Scientist: The target is the beta-lactamase hydrolase-like protein phosphatase-like domain-containing protein from Pseudomonadota: MSLPVRVLTDDFSVAPQLSPDDMPAVAAAGYKSVIINRPDYEGGQDQPTAAQVTEAALNAGLQVEYQPVVGSAMTADDVAHFAQLLRTMPAPVLAYCRSGTRCTNLFLAAQQS

The starting design is an 88-residue minibinder: SEANFREQRRIHAAARREFEELQRLAARYARDHPKIQSLLRAIRGAFGLMREHVELPIDDLEEHLEYAALFRVLVGAFRENLRRLLAQ

Colleague: All structures and binding effects here are predicted; none are measured.

Scientist: The first step is Ala69→His in the binder's third helix, where alanine rests against target Ser72. Does it help or hurt?

Colleague: It is predicted to hurt. The variant has no reliable placement on the target; perhaps a ring is too bulky beside that loop.

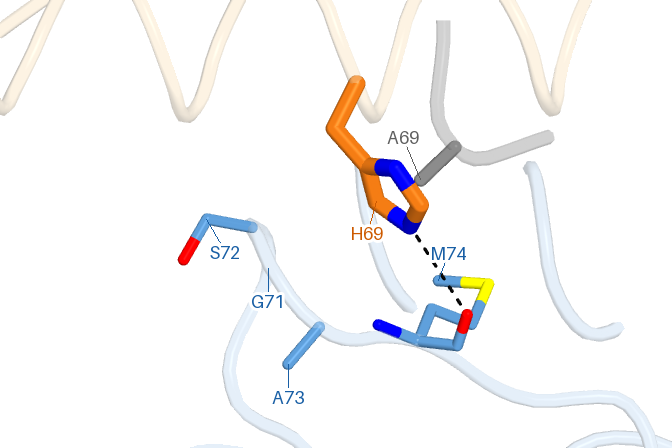
Ala69→His beside target Gly71, Ser72, Ala73 and Met74, with the old side chain gray, the new one orange and target residues blue. These views use one predicted model apiece and draw its polar contacts as dashes; only those that persist from model to model count as bonds in the text.

Scientist: Binder Leu65, a turn earlier, only grazes target Ser72. Is Leu65→Phe an improvement?

Colleague: No, a predicted step backward. Its binding position is uncertain, and a rigid ring may fit less easily than leucine.

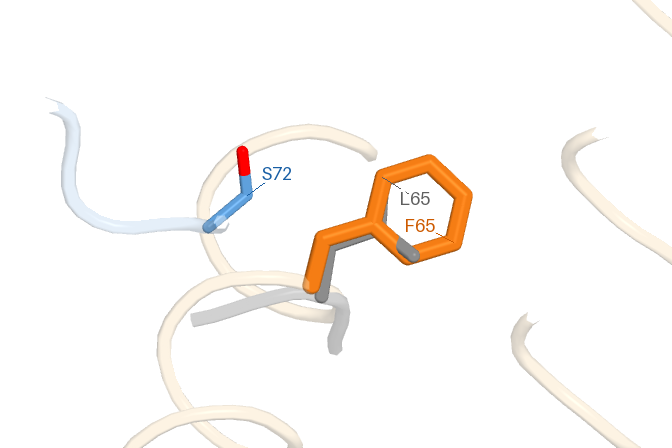
Leu65→Phe beside target Ser72.

Scientist: In the second helix, binder Met50 brushes target Leu108. Does Met50→Gln bind less or more avidly?

Colleague: Far less avidly, by prediction, with no dependable bound structure. A polar amide may disturb hydrophobic packing, possibly within the binder itself.

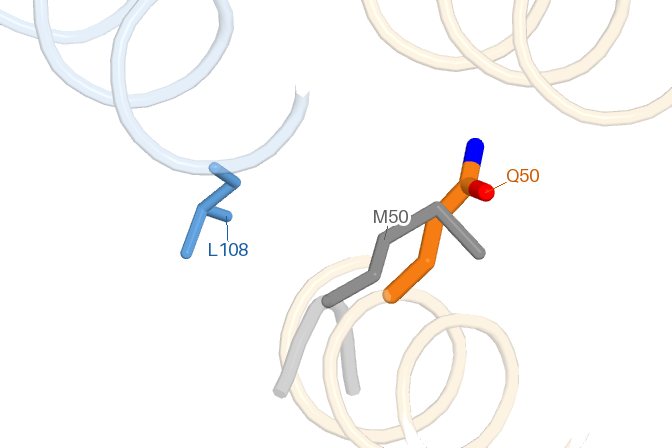
Met50→Gln overlaid on the earlier pose, with target Leu108.

Scientist: Binder Leu70, in the third helix, lies against target Met74 and Asn105. Is Leu70→Met worth synthesizing for tighter binding?

Colleague: No, it is expected to bind far worse. No clear complex emerges. Both residues are hydrophobic, so methionine's length or flexibility may be responsible.

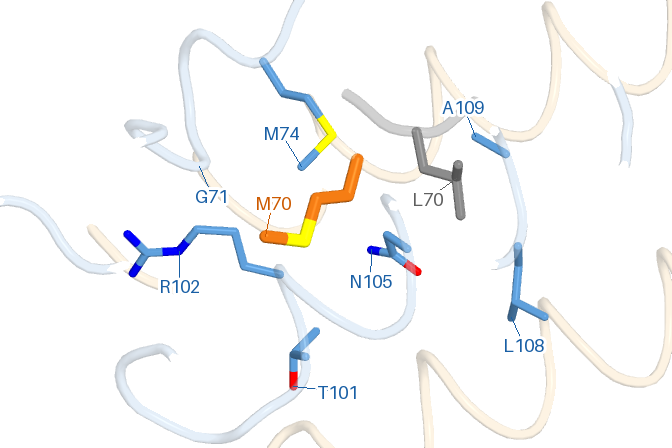
Leu70→Met among target residues including Met74 and Asn105.

Scientist: Binder Ala46, in the second helix, meets target Gln112. Does Ala46→Ile help or hurt?

Colleague: It hurts greatly in the prediction. The new contacts are unresolved, but branched isoleucine may need more room than is available.

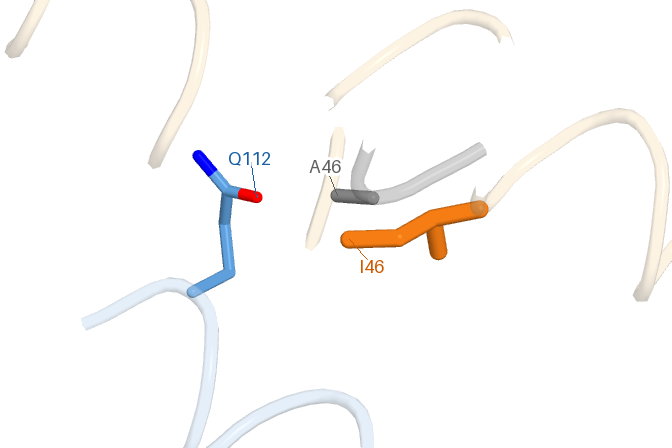
Ala46→Ile beside target Gln112.

Scientist: Binder Glu66, in the third helix, sits against target Gly71. Does Glu66→Met improve on the working design?

Colleague: No, it is a large predicted setback, without a trustworthy placement. Losing the negative charge near target Arg102 could be the cost.

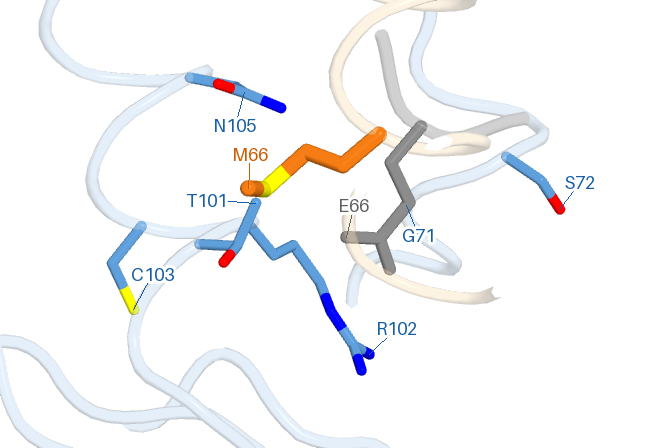
Glu66→Met overlaid on the earlier pose, with target residues including Gly71 and Arg102.

Scientist: Further along that helix, binder Leu74 touches target Gln112. Is binding more or less avid with Leu74→Thr?

Colleague: Much less avid, as modelled, and the arrangement is unclear. Threonine may offer too little nonpolar surface, and it suits helices less well.

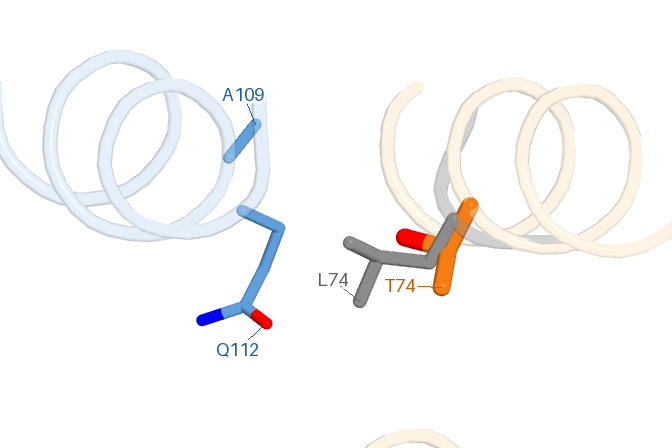
Leu74→Thr overlaid on the earlier pose, with target Ala109 and Gln112.

Scientist: Back at binder Glu66, next to target Gly71, is Glu66→Lys worth making?

Colleague: No, predicted binding is far worse, with no settled position. Neutral and positive replacements both lose, suggesting that the acid suits this arginine-bearing patch.

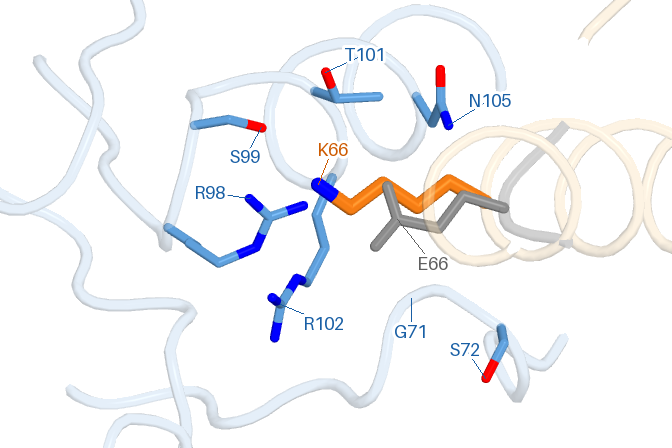
Glu66→Lys overlaid on the earlier pose, with target residues including Gly71, Arg98 and Arg102.

Scientist: Does Ala69→Met help or hurt, where the binder's alanine meets target Ser72?

Colleague: It is computed to hurt badly, leaving the complex uncertain. Flexible methionine loses as well as histidine, which points to limited space.

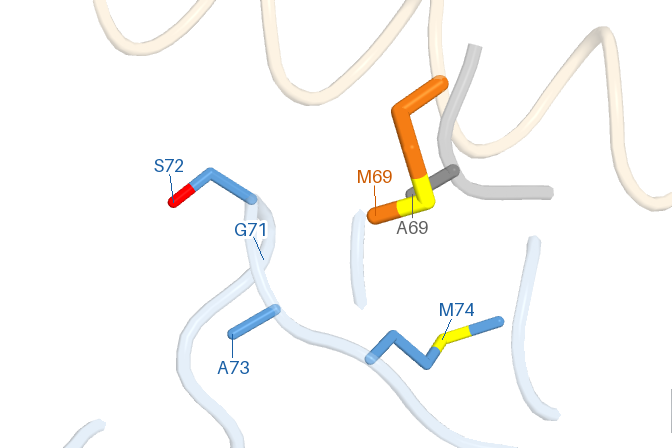
Ala69→Met beside target Gly71, Ser72, Ala73 and Met74.

Scientist: Binder Val73, in the third helix, nestles against target Met74 and Thr75. Is Val73→Glu an improvement?

Colleague: No, a large step backward in the prediction. No reliable contacts emerge, but burying a charge against methionine would probably be costly.

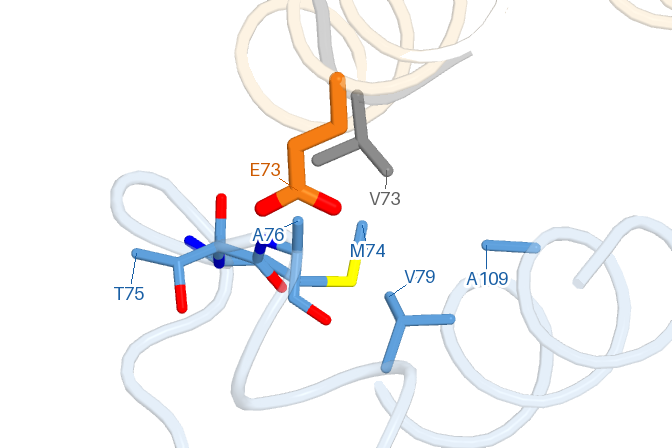
Val73→Glu overlaid on the earlier pose, with target residues including Met74 and Thr75.

Scientist: Next door, binder Arg72 hydrogen-bonds to the backbone of target Ser72. Does Arg72→Asn bind less or more avidly?

Colleague: Far less avidly is the prediction, with no convincing placement. Asparagine can donate hydrogen bonds but may be too short to reach.

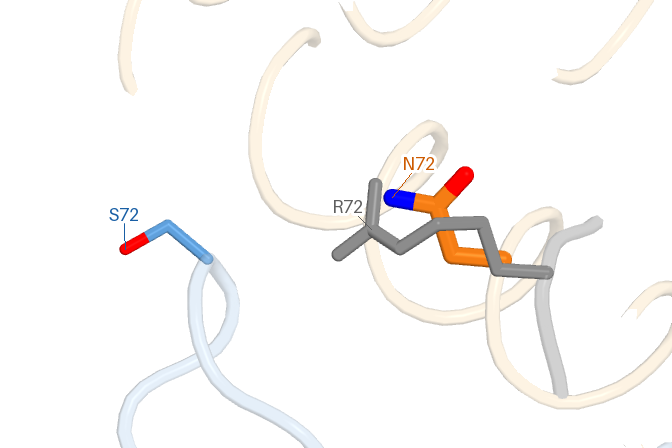
Arg72→Asn beside target Ser72.

Scientist: Binder Glu7, in the first helix, has no lasting contact with the target. Is Glu7→Arg worth synthesizing?

Colleague: No, it is expected to bind worse. Its placement is uncertain, and the contacts don't explain the loss. The starting sequence remains the working design.

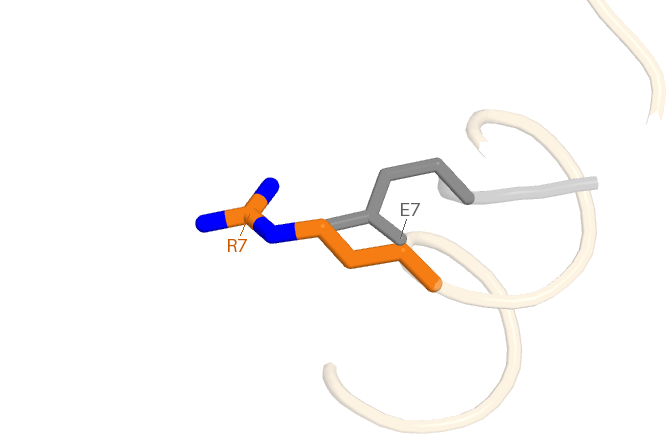
Glu7→Arg, with no target residue close enough to draw.

Scientist: Leu70→Ala shortens the binder side chain lying against target Met74 and Asn105. Does it help or hurt?

Colleague: It is predicted to help greatly, and joins the working design. Ala70 keeps only the contact with target Asn105. Binder Ile43 replaces Ala46 against target Gln112, binder Asn81 hydrogen-bonds to that glutamine's backbone, and binder His53 hydrogen-bonds to target Arg6. Given methionine's loss here, a smaller residue probably lets the helices settle better.

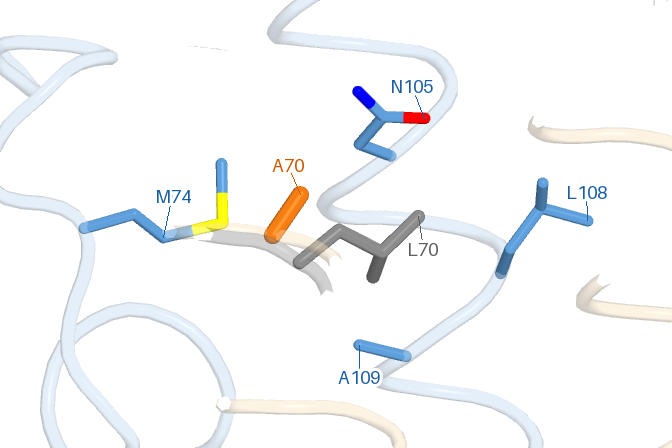
Leu70→Ala with target Met74, Asn105, Leu108 and Ala109.

Scientist: In that design's third helix, Tyr67 makes no consistent target contact. Is Tyr67→Phe an improvement?

Colleague: No, it is a large predicted setback. Phe67 skims target Thr101 and Asn105. Binder Glu52 and Glu63 gain salt bridges to target Arg6 and Arg98, respectively, but binder Ile43 and His53 lose their contacts, and binder Glu66 nears the like-charged target Glu42. The hydroxyl may support a more favorable alignment.

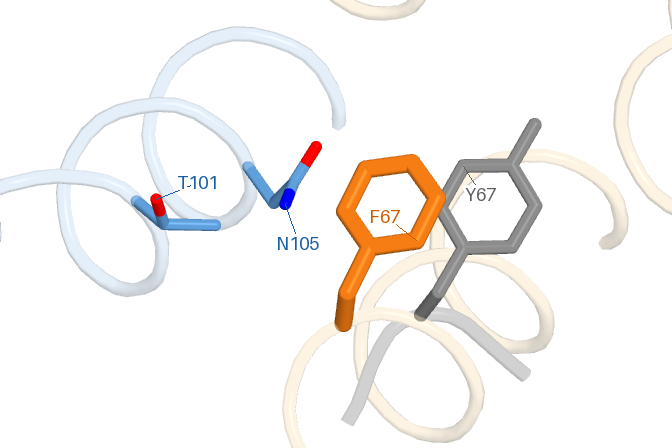
Tyr67→Phe with target Thr101 and Asn105.

Scientist: Late in the third helix, binder Asn81 hydrogen-bonds to the backbone of target Gln112. Is Asn81→Lys a less or more avid binder?

Colleague: Far less avid, as computed. Lys81 only brushes that glutamine. Binder Asp60 and Glu63 gain salt bridges to target Arg98, but binder Ile43 and Leu49 lose their packing, and His53 its hydrogen bond. The asparagine may anchor this arrangement in a way that added salt bridges cannot replace.

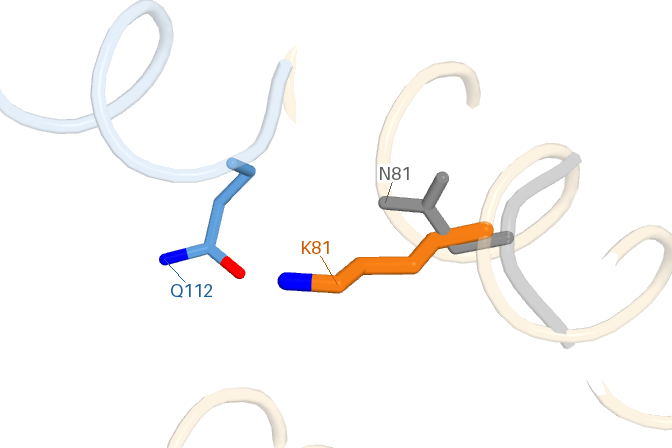
Asn81→Lys beside target Gln112.

Scientist: Binder Leu49, in the second helix, leans on target Leu108. Is Leu49→Lys worth making for tighter binding?

Colleague: Yes, likely so: predicted binding is far better, and the edit is kept. Lys49 itself has no persistent target contact. The binder shifts, giving up the contacts of Ile43 and His53, while its Lys35, Ser38 and Leu39 engage target Gln112. Lysine's preference for water may tip the helix into this new position.

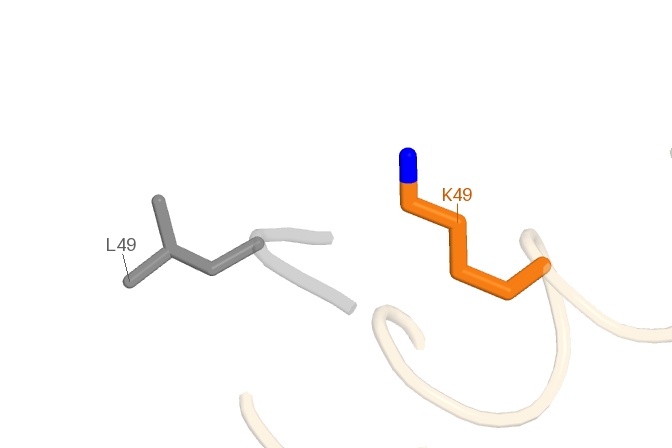
Leu49→Lys with the old binder overlaid on the new pose and no target residue close enough to draw.

Scientist: Binder Arg72 now hydrogen-bonds to the backbone of target Met74. Does Arg72→Ile help or hurt?

Colleague: It hurts greatly by prediction, so arginine stays. Ile72 has no stable target contact. Binder Ala70 picks up target Met74, but binder Lys35, Ser38 and Leu39 release target Gln112. As with asparagine, the likely problem is losing a long hydrogen-bond donor.

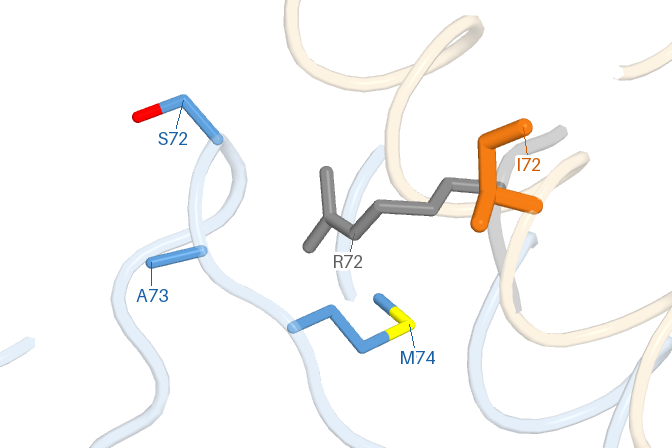
Arg72→Ile with target Ser72, Ala73 and Met74.

Scientist: Which design is best overall?

Colleague: The one carrying Leu70→Ala and Leu49→Lys, with a confidently modelled interface and far better predicted binding than the start: SEANFREQRRIHAAARREFEELQRLAARYARDHPKIQSLLRAIRGAFGKMREHVELPIDDLEEHLEYAAAFRVLVGAFRENLRRLLAQ

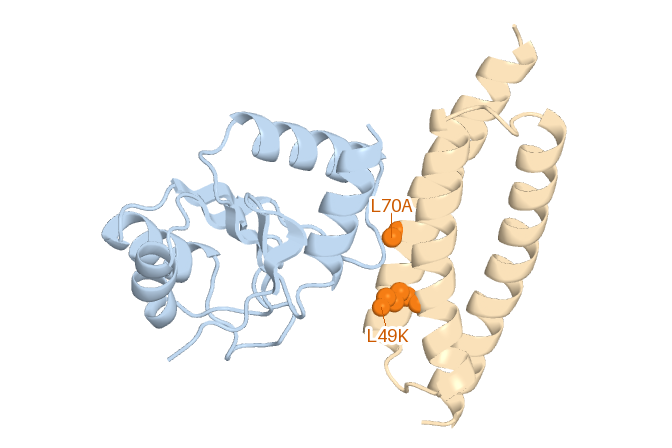
The final complex, with the target pale blue, the binder pale orange, and the Leu70→Ala and Leu49→Lys side chains as orange spheres.

Scientist: What does this target want from a binder?

Colleague: The predictions favor an interface carried mainly by the third helix, beginning with an acidic patch. Binder Glu62 and Glu63 pair with target Arg98, and binder Glu66 with target Arg102. Small residues suit binder positions 69 and 70, against target Ser72 and Asn105. Around them, the binder does best keeping Tyr67 with its hydroxyl, Arg72 to reach the target's loop backbone, and nonpolar Leu65, Val73 and Leu74.

On the second helix, binder Lys35 and Ser38 hydrogen-bond to target Gln112, while binder Leu39 and Ala42 rest against it, an arrangement seen with lysine at binder position 49.

The predictions disfavor added bulk at binder positions 46, 65 and 69, a long side chain at 70, removing the acid at 66, shortening 72, and polar replacements at 50, 73 and 74. They also suggest that new salt bridges are no assurance of a gain when packing and hydrogen bonds are lost elsewhere.